Side-chain edits in a minibinder against an archaeal DUF211 protein

An exposed β-strand poses a particular problem in recognition. Its backbone offers hydrogen bonds that water already satisfies, so a partner must replace that water while accommodating a mixture of greasy and charged side chains. The target here, an archaeal DUF211 domain-containing protein, presents such a strand, with a helix and flexible-looking chain ends nearby.

Target sequence: MAKGLIRIVLDILKPHEPTLPYFAKFLSEVNGVEGVNITLMEIDKETENIKVTMQGNDLNFEEISNAIEQYGGSIHSVDEVVAGKTMVEEVTTPQD

Starting binder, 87 residues: NEEKEELLIRVDTKVALFLLEELQRYLSERYDDWNLAIRRNPERNQLEVFVQFPEGGEIKNILIIIDFEADEGGKTVDLSITIFLLN

Predicted starting complex, target first:
């Protein structure tokens, strides 16, 4: 059922338009997207830096990237991607 | 140095997308259940790759740490890979 890409966190630079609620609604209409969260990180005279979190089932990264670019946005970094089926258990890291 | 930082971001983004595609393909060919997460850790110039899959009647968890280091001139990036078996 739930397969493929299920969560993406992106750092995006975009022009001030469209507004964040409109942009979130637009992204939520992409196939497989079940939720969109946008956090405004920084705003300049002509652009804004936002953090976009998208969750869903079988998300298509290229389709999402194209949707972002349609409104003049550019992906600055990919901060997280999660793919696969429902995890059954979590484990702590040994990094400290 | 802003040039080093921009290079590191470009490289870690390309590596993250490459690993997403390749590991997703590898896991899908071999396992019915699996999970893959890739996160940036910009404070350490690392990608953290978490892989979960069933094997031998139990769930295996693997953490892969990729360290990125740019040279002084900001033209090349060295990668170091460390793999932890978490269980």
């Amino acid at each position: 059922m739930a397969k493929g890409l299920i969560r993406i966190v992106l750092d995006i630079l975009k022009p001030h338009e469209p507004t964040l609620p409109y942009f979130a609604k637009f992204l939520s209409e992409v196939n497989g997207v079940e939720g969109v969260n946008i956090t405004l990180m920084e705003i300049d005279k002509e652009t804004e830096n936002i953090k976009v979190t998208m969750q869903g089932n079988d998300l298509n990264f290229e389709e999402i990237s194209n949707a972002i670019e349609q409104y003049g946005g550019s992906i600055h970094s990919v901060d997280e991607v999660v793919a696969g089926k429902t995890m059954v258990e979590e484990v702590t890291t040994p990094q400290d | 140095n802003e040039e080093k930082e921009e290079l590191l971001i470009r490289v870690d983004t390309k590596v993250a997308l490459f690993l997403l595609e390749e590991l997703q393909r590898y896991l899908s060919e071999r396992y019915d259940d699996w999970n893959l997460a890739i996160r940036r850790n910009p404070e350490r110039n690392q990608l953290e790759v978490f892989v979960q899959f069933p094997e031998g009647g139990e769930i295996k968890n693997i953490l892969i740490i990729i360290d990125f280091e740019a040279d002084e001139g900001g033209k090349t990036v060295d990668l170091s890979i460390t793999i932890f078996l978490l269980n």

All structures and outcomes below come from computational prediction, and none has been tested experimentally.

In the starting model, the binder's first strand pairs with the target through backbone hydrogen bonds, from binder W34, L36, I38 and R40 to target K85, A83, V81 and D79, respectively. The binder's first helix lies against target L5, F61, H76 to V78 and V81, while its other strands meet the target's C-terminal tail. Every edit is made to the binder, and each variant is compared with the running best.

1. A37G ranks about the same as the start and is not kept. Binder A37, in the pairing strand, rests against target V82, whereas glycine only grazes V81 and V82. Binder R39 loses its salt bridge to target E80, and binder R40 gains a hydrogen bond to target S77. The alanine methyl group seems to contribute little on balance.

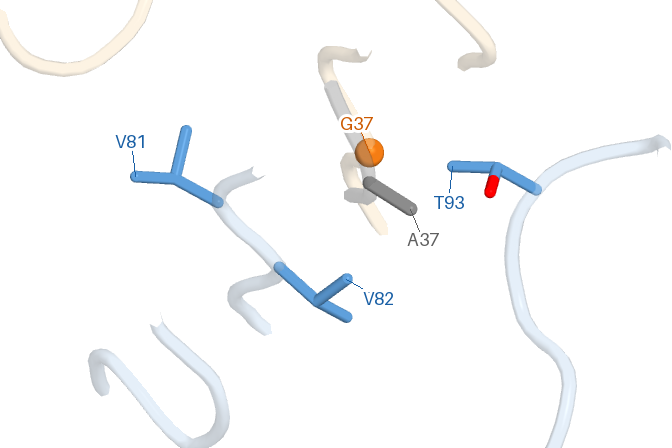
A37G beside target V81, V82 and T93, with the old side chain in gray, the new in orange and target residues in blue. In every panel, a dashed line is a polar contact in that particular model; a bond that most other predictions lack is treated as absent in the text.

2. With T13E + L36V + R39I + Q46H, computed binding falls sharply, and no reliable complex emerges. Beforehand, binder T13 touches target V78, L36 pairs with target A83, R39 forms a salt bridge with target E80, and Q46 hydrogen-bonds to target Q95. A charge beside a valine or a lost ion pair could each be costly, but the four edits cannot be judged separately.

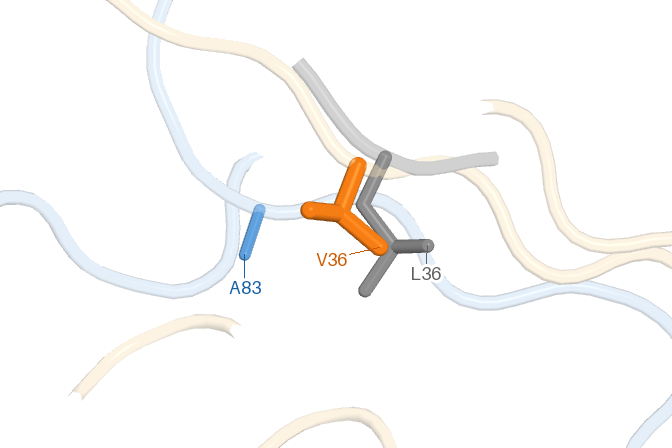
L36V next to target A83.

3. L36D is expected to hurt badly, and the model cannot place the binder with confidence. Binder L36 bonds to target A83 through its backbone, which aspartate could in principle do too. However, aspartate is a poor strand former and is costly to shield from water, so it may destabilize the strand that does the pairing.

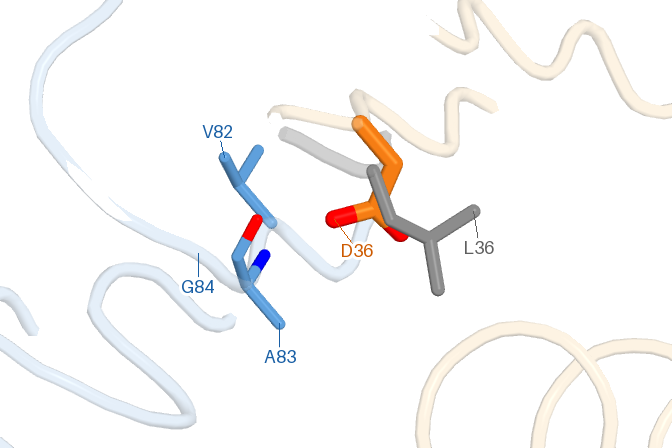
L36D, laid onto the earlier design's pose, near target V82, A83 and G84.

4. A37L + R40S + N61M + F84L ranks far worse, with no dependable binding arrangement. In the running best, binder A37, N61 and F84 touch target V82, V91 and P94, respectively. Binder R40 lies along target S77 to D79 and forms a salt bridge with D79. Serine cannot supply that charge or reach, a plausible cost, although any of the edits may share the blame.

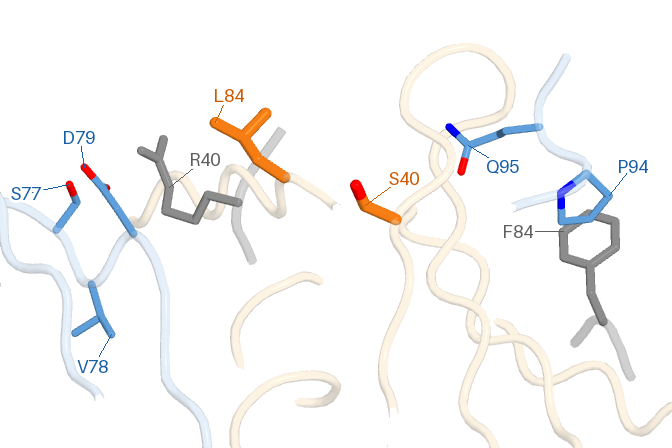
R40S and F84L, laid onto the earlier design's pose, with target S77, V78, D79, P94 and Q95.

5. N35Y raises computed binding and becomes the running best. In the pairing strand, binder N35 touches target M87, while the tyrosine lies against target V82 and T86. Binder D33 also gains a salt bridge to target K85. An aromatic ring suits a β-strand and probably covers the valine's nonpolar surface better than a small amide can.

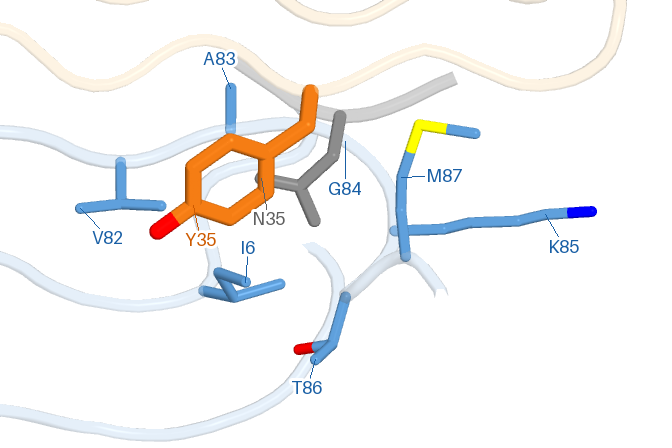
N35Y among target I6 and V82 to M87.

6. L17K ranks worse and is dropped. From the first helix, binder L17 contacts both F61 and V78 of the target. Lysine keeps only F61, and binder T13 loses its hold on V78 as well. A few contacts form with the target's tail, but they apparently cannot offset placing a charge on this hydrophobic patch.

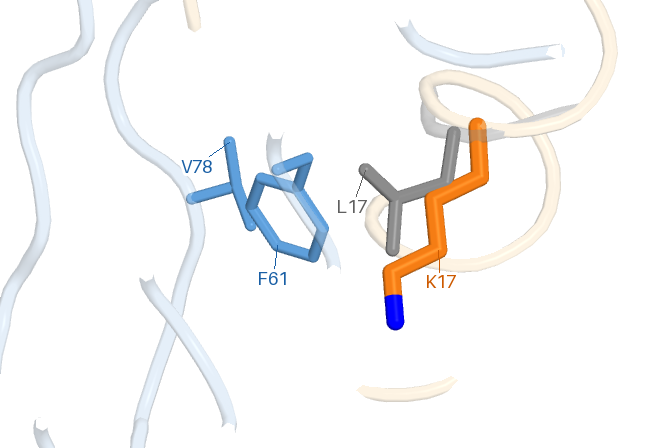
L17K facing target F61 and V78.

7. Q24S is expected to help greatly and is carried forward. Binder Q24, further along the same helix, hydrogen-bonds to the backbone of target K3. Serine keeps a bond to that backbone and also nestles against K3, as binder S28 and W34 now do. At the helix's other end, binder E6 gains a hydrogen bond to target H76. The shorter side chain probably lets the target's N-terminal segment settle closer.

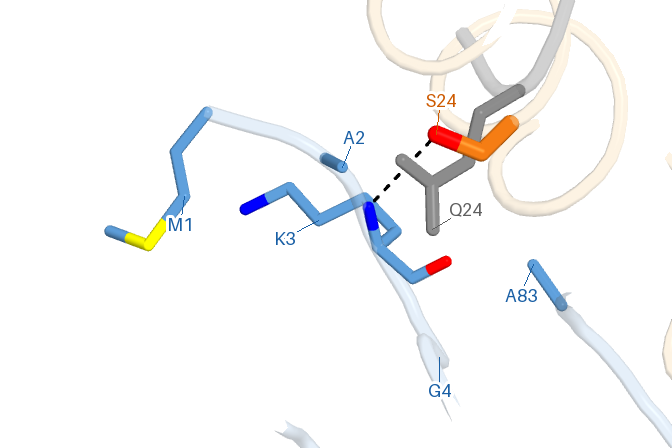
Q24S with target M1 to G4 and A83.

8. D12Q + T13N + D33K + N61L ranks better, and all four edits join the running best. Binder T13 only leans on target V78, but N13 hydrogen-bonds to the backbone of target H76 and V78 and touches S77 and V78. Binder position 12 has no lasting target contact before or after. Binder position 33 exchanges its salt bridge with target K85 for contact with M87, and position 61 lets go of target V91. Binder W34 gains contact with target K85, while Y35 loses K85 and T86. An amide satisfying exposed backbone groups is an attractive explanation, though no variant isolates it.

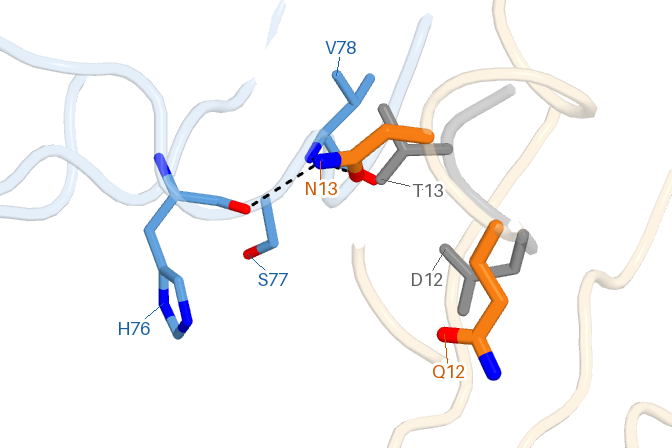
T13N and D12Q near target H76, S77 and V78.

9. K33R leaves computed binding essentially unchanged, so lysine stays. In the loop before the pairing strand, binder K33 touches target M87, whereas arginine forms a salt bridge with target E89. Binder R39 also regains its bridge to target E80. These ion pairs may be too exposed to water to yield a net gain.

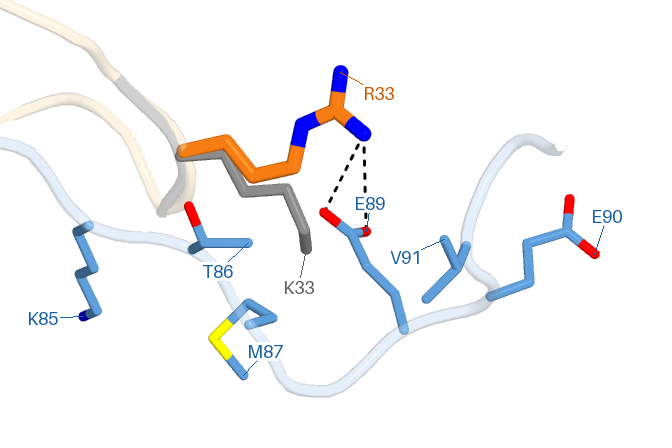
K33R alongside target K85 to M87 and E89 to V91.

10. L17I is expected neither to help nor to hurt, and leucine is retained. Isoleucine covers the same target residues, F61 and V78, while nearby binder E21 gives up a hydrogen bond to target M1 and touches A2. Taken with the lysine variant, this suggests that nonpolar character matters more here than exact branching.

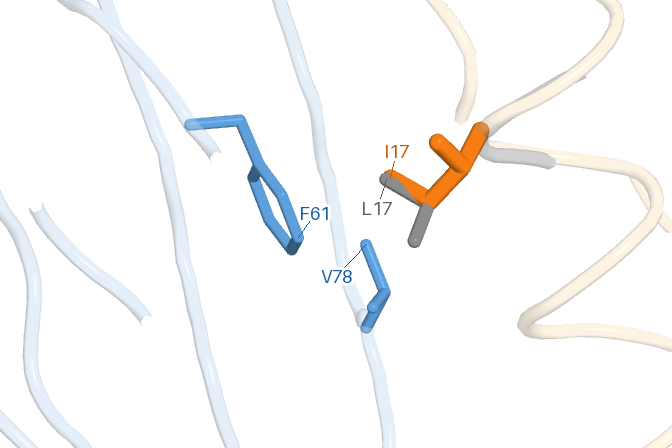
L17I against target F61 and V78.

11. D32K ranks level with the running best and is not adopted. Binder D32, a loop residue, only brushes target K85, and lysine brushes K85 and E90. Reversing the charge probably matters little because neither side chain engages the target closely.

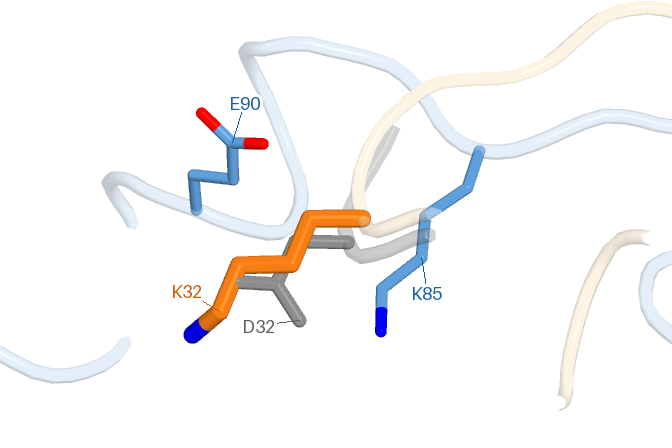
D32K near target K85 and E90.

12. Computed binding holds steady with E21F, which is set aside. Binder E21, in the first helix, touches target M1 and hydrogen-bonds to its backbone. Phenylalanine cannot make that bond and rests on target A2 instead, in what may be an even trade of polar for nonpolar contact.

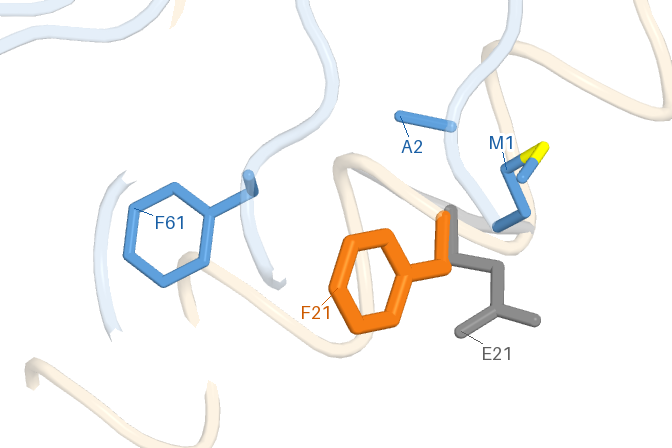
E21F with target M1, A2 and F61.

13. F53Y makes no appreciable difference to the ranking, and phenylalanine remains. Binder position 53, in the second strand, has no persistent target contact with either ring. The added hydroxyl appears to be tolerated without finding a partner on the target.

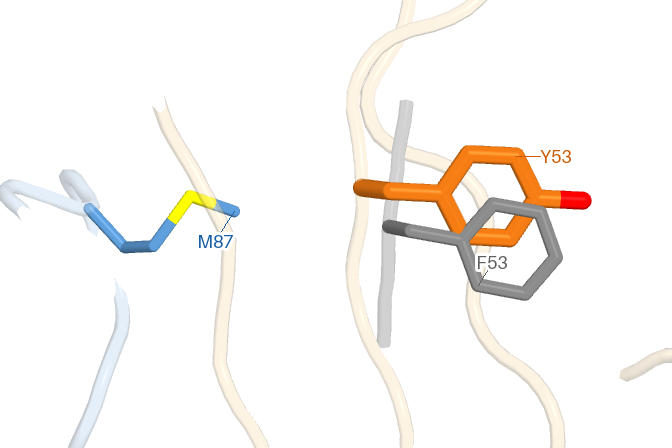
F53Y, with target M87 drawn.

14. W34L sends computed binding steeply down and is rejected. Binder W34 spans target K3, A83, G84 and K85 and pairs with the K85 backbone. Leucine merely skims K3 and G84, and the binder shifts: its L17 leaves target V78, and its L20 moves from target A2 and L5 to V82 and A83. The broad indole probably bridges the target's N-terminal segment and strand, fixing the binder's position in a way leucine cannot.

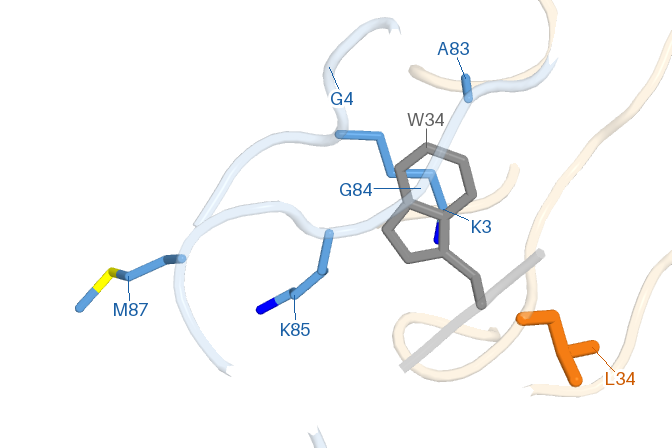
W34L among target K3, G4, A83 to K85 and M87.

15. K33D ranks much like the running best, which keeps its lysine. The restored aspartate loses the contact with target M87 and is only just within reach of target K85. Since lysine, arginine and aspartate fare alike at this binder position, D33K is unlikely to explain the gain in variant 8.

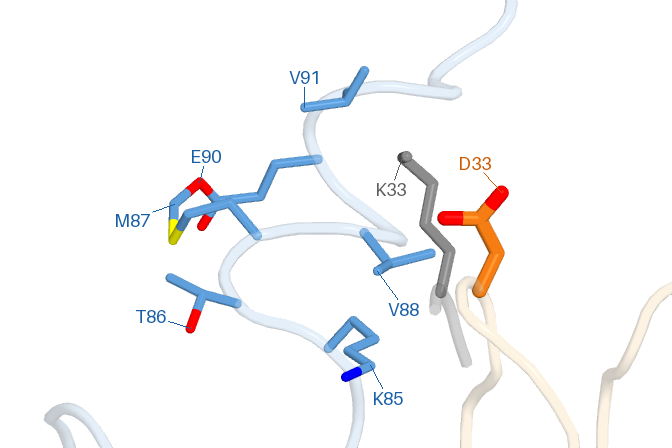
K33D beside target K85 to V88, E90 and V91.

16. E21L is expected to have little effect and is not taken up. Leucine preserves the contact that binder E21 makes with target M1 but cannot form its hydrogen bond. As with phenylalanine, that bond appears dispensable, perhaps because it involves a mobile chain end.

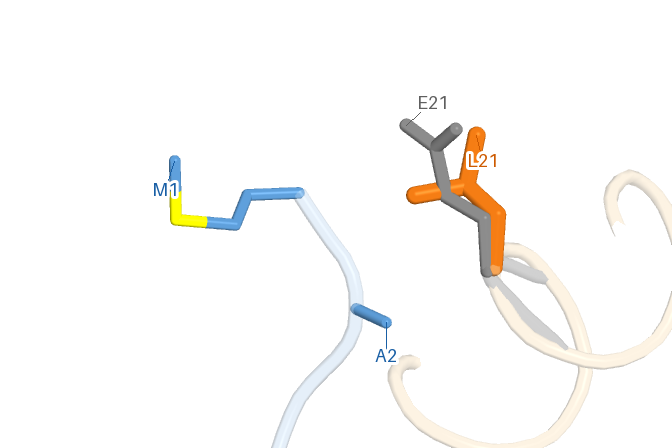
E21L next to target M1 and A2.

17. F53A ranks far worse and is discarded. Neither residue holds a steady contact with the target, and binder R39 even recovers its salt bridge to target E80, so the interface does not explain the loss. Because tyrosine is tolerated, a large ring may be needed here to support the binder's own fold.

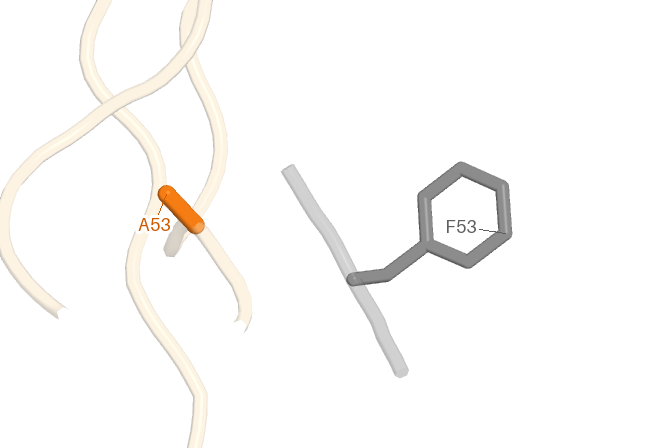
F53A, with the old binder laid onto the new pose and no target residue close enough to draw.

The best design overall is variant 8, which carries D12Q + T13N + Q24S + D33K + N35Y + N61L. It ranks far better than the start, and its interface is predicted with confidence.

Final binder: NEEKEELLIRVQNKVALFLLEELSRYLSERYDKWYLAIRRNPERNQLEVFVQFPEGGEIKLILIIIDFEADEGGKTVDLSITIFLLN

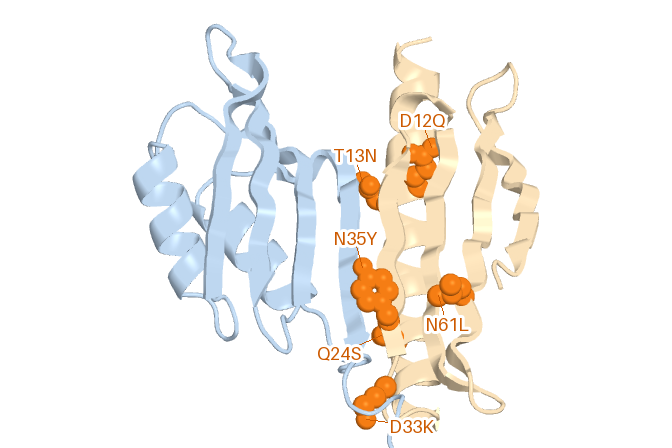
The final complex, with the target in pale blue, the binder in pale orange and side chains that differ from the start as orange spheres.

For this target, the predictions favor a binder strand that pairs with target D79, V81, A83 and K85, backed by a closely fitting helix. On that strand they favor tryptophan at binder position 34, spanning target K3 and A83 to K85, tyrosine at 35 over target V82, and leucine over aspartate at 36. Binder R40 forms a salt bridge with target D79, though its value is not tested alone.

On the helix, they favor leucine or isoleucine at binder position 17, against target F61 and V78, and a small serine at 24, beside target K3. Asparagine at 13, bonding to the target backbone, belongs to a favorable group of edits. Binder positions 21, 32 and 33 accept varied chemistry with little predicted change. The changes to avoid are a charge at 17 or 36, a smaller side chain at 34, and loss of the aromatic ring at 53, even though that ring makes no steady contact with the target.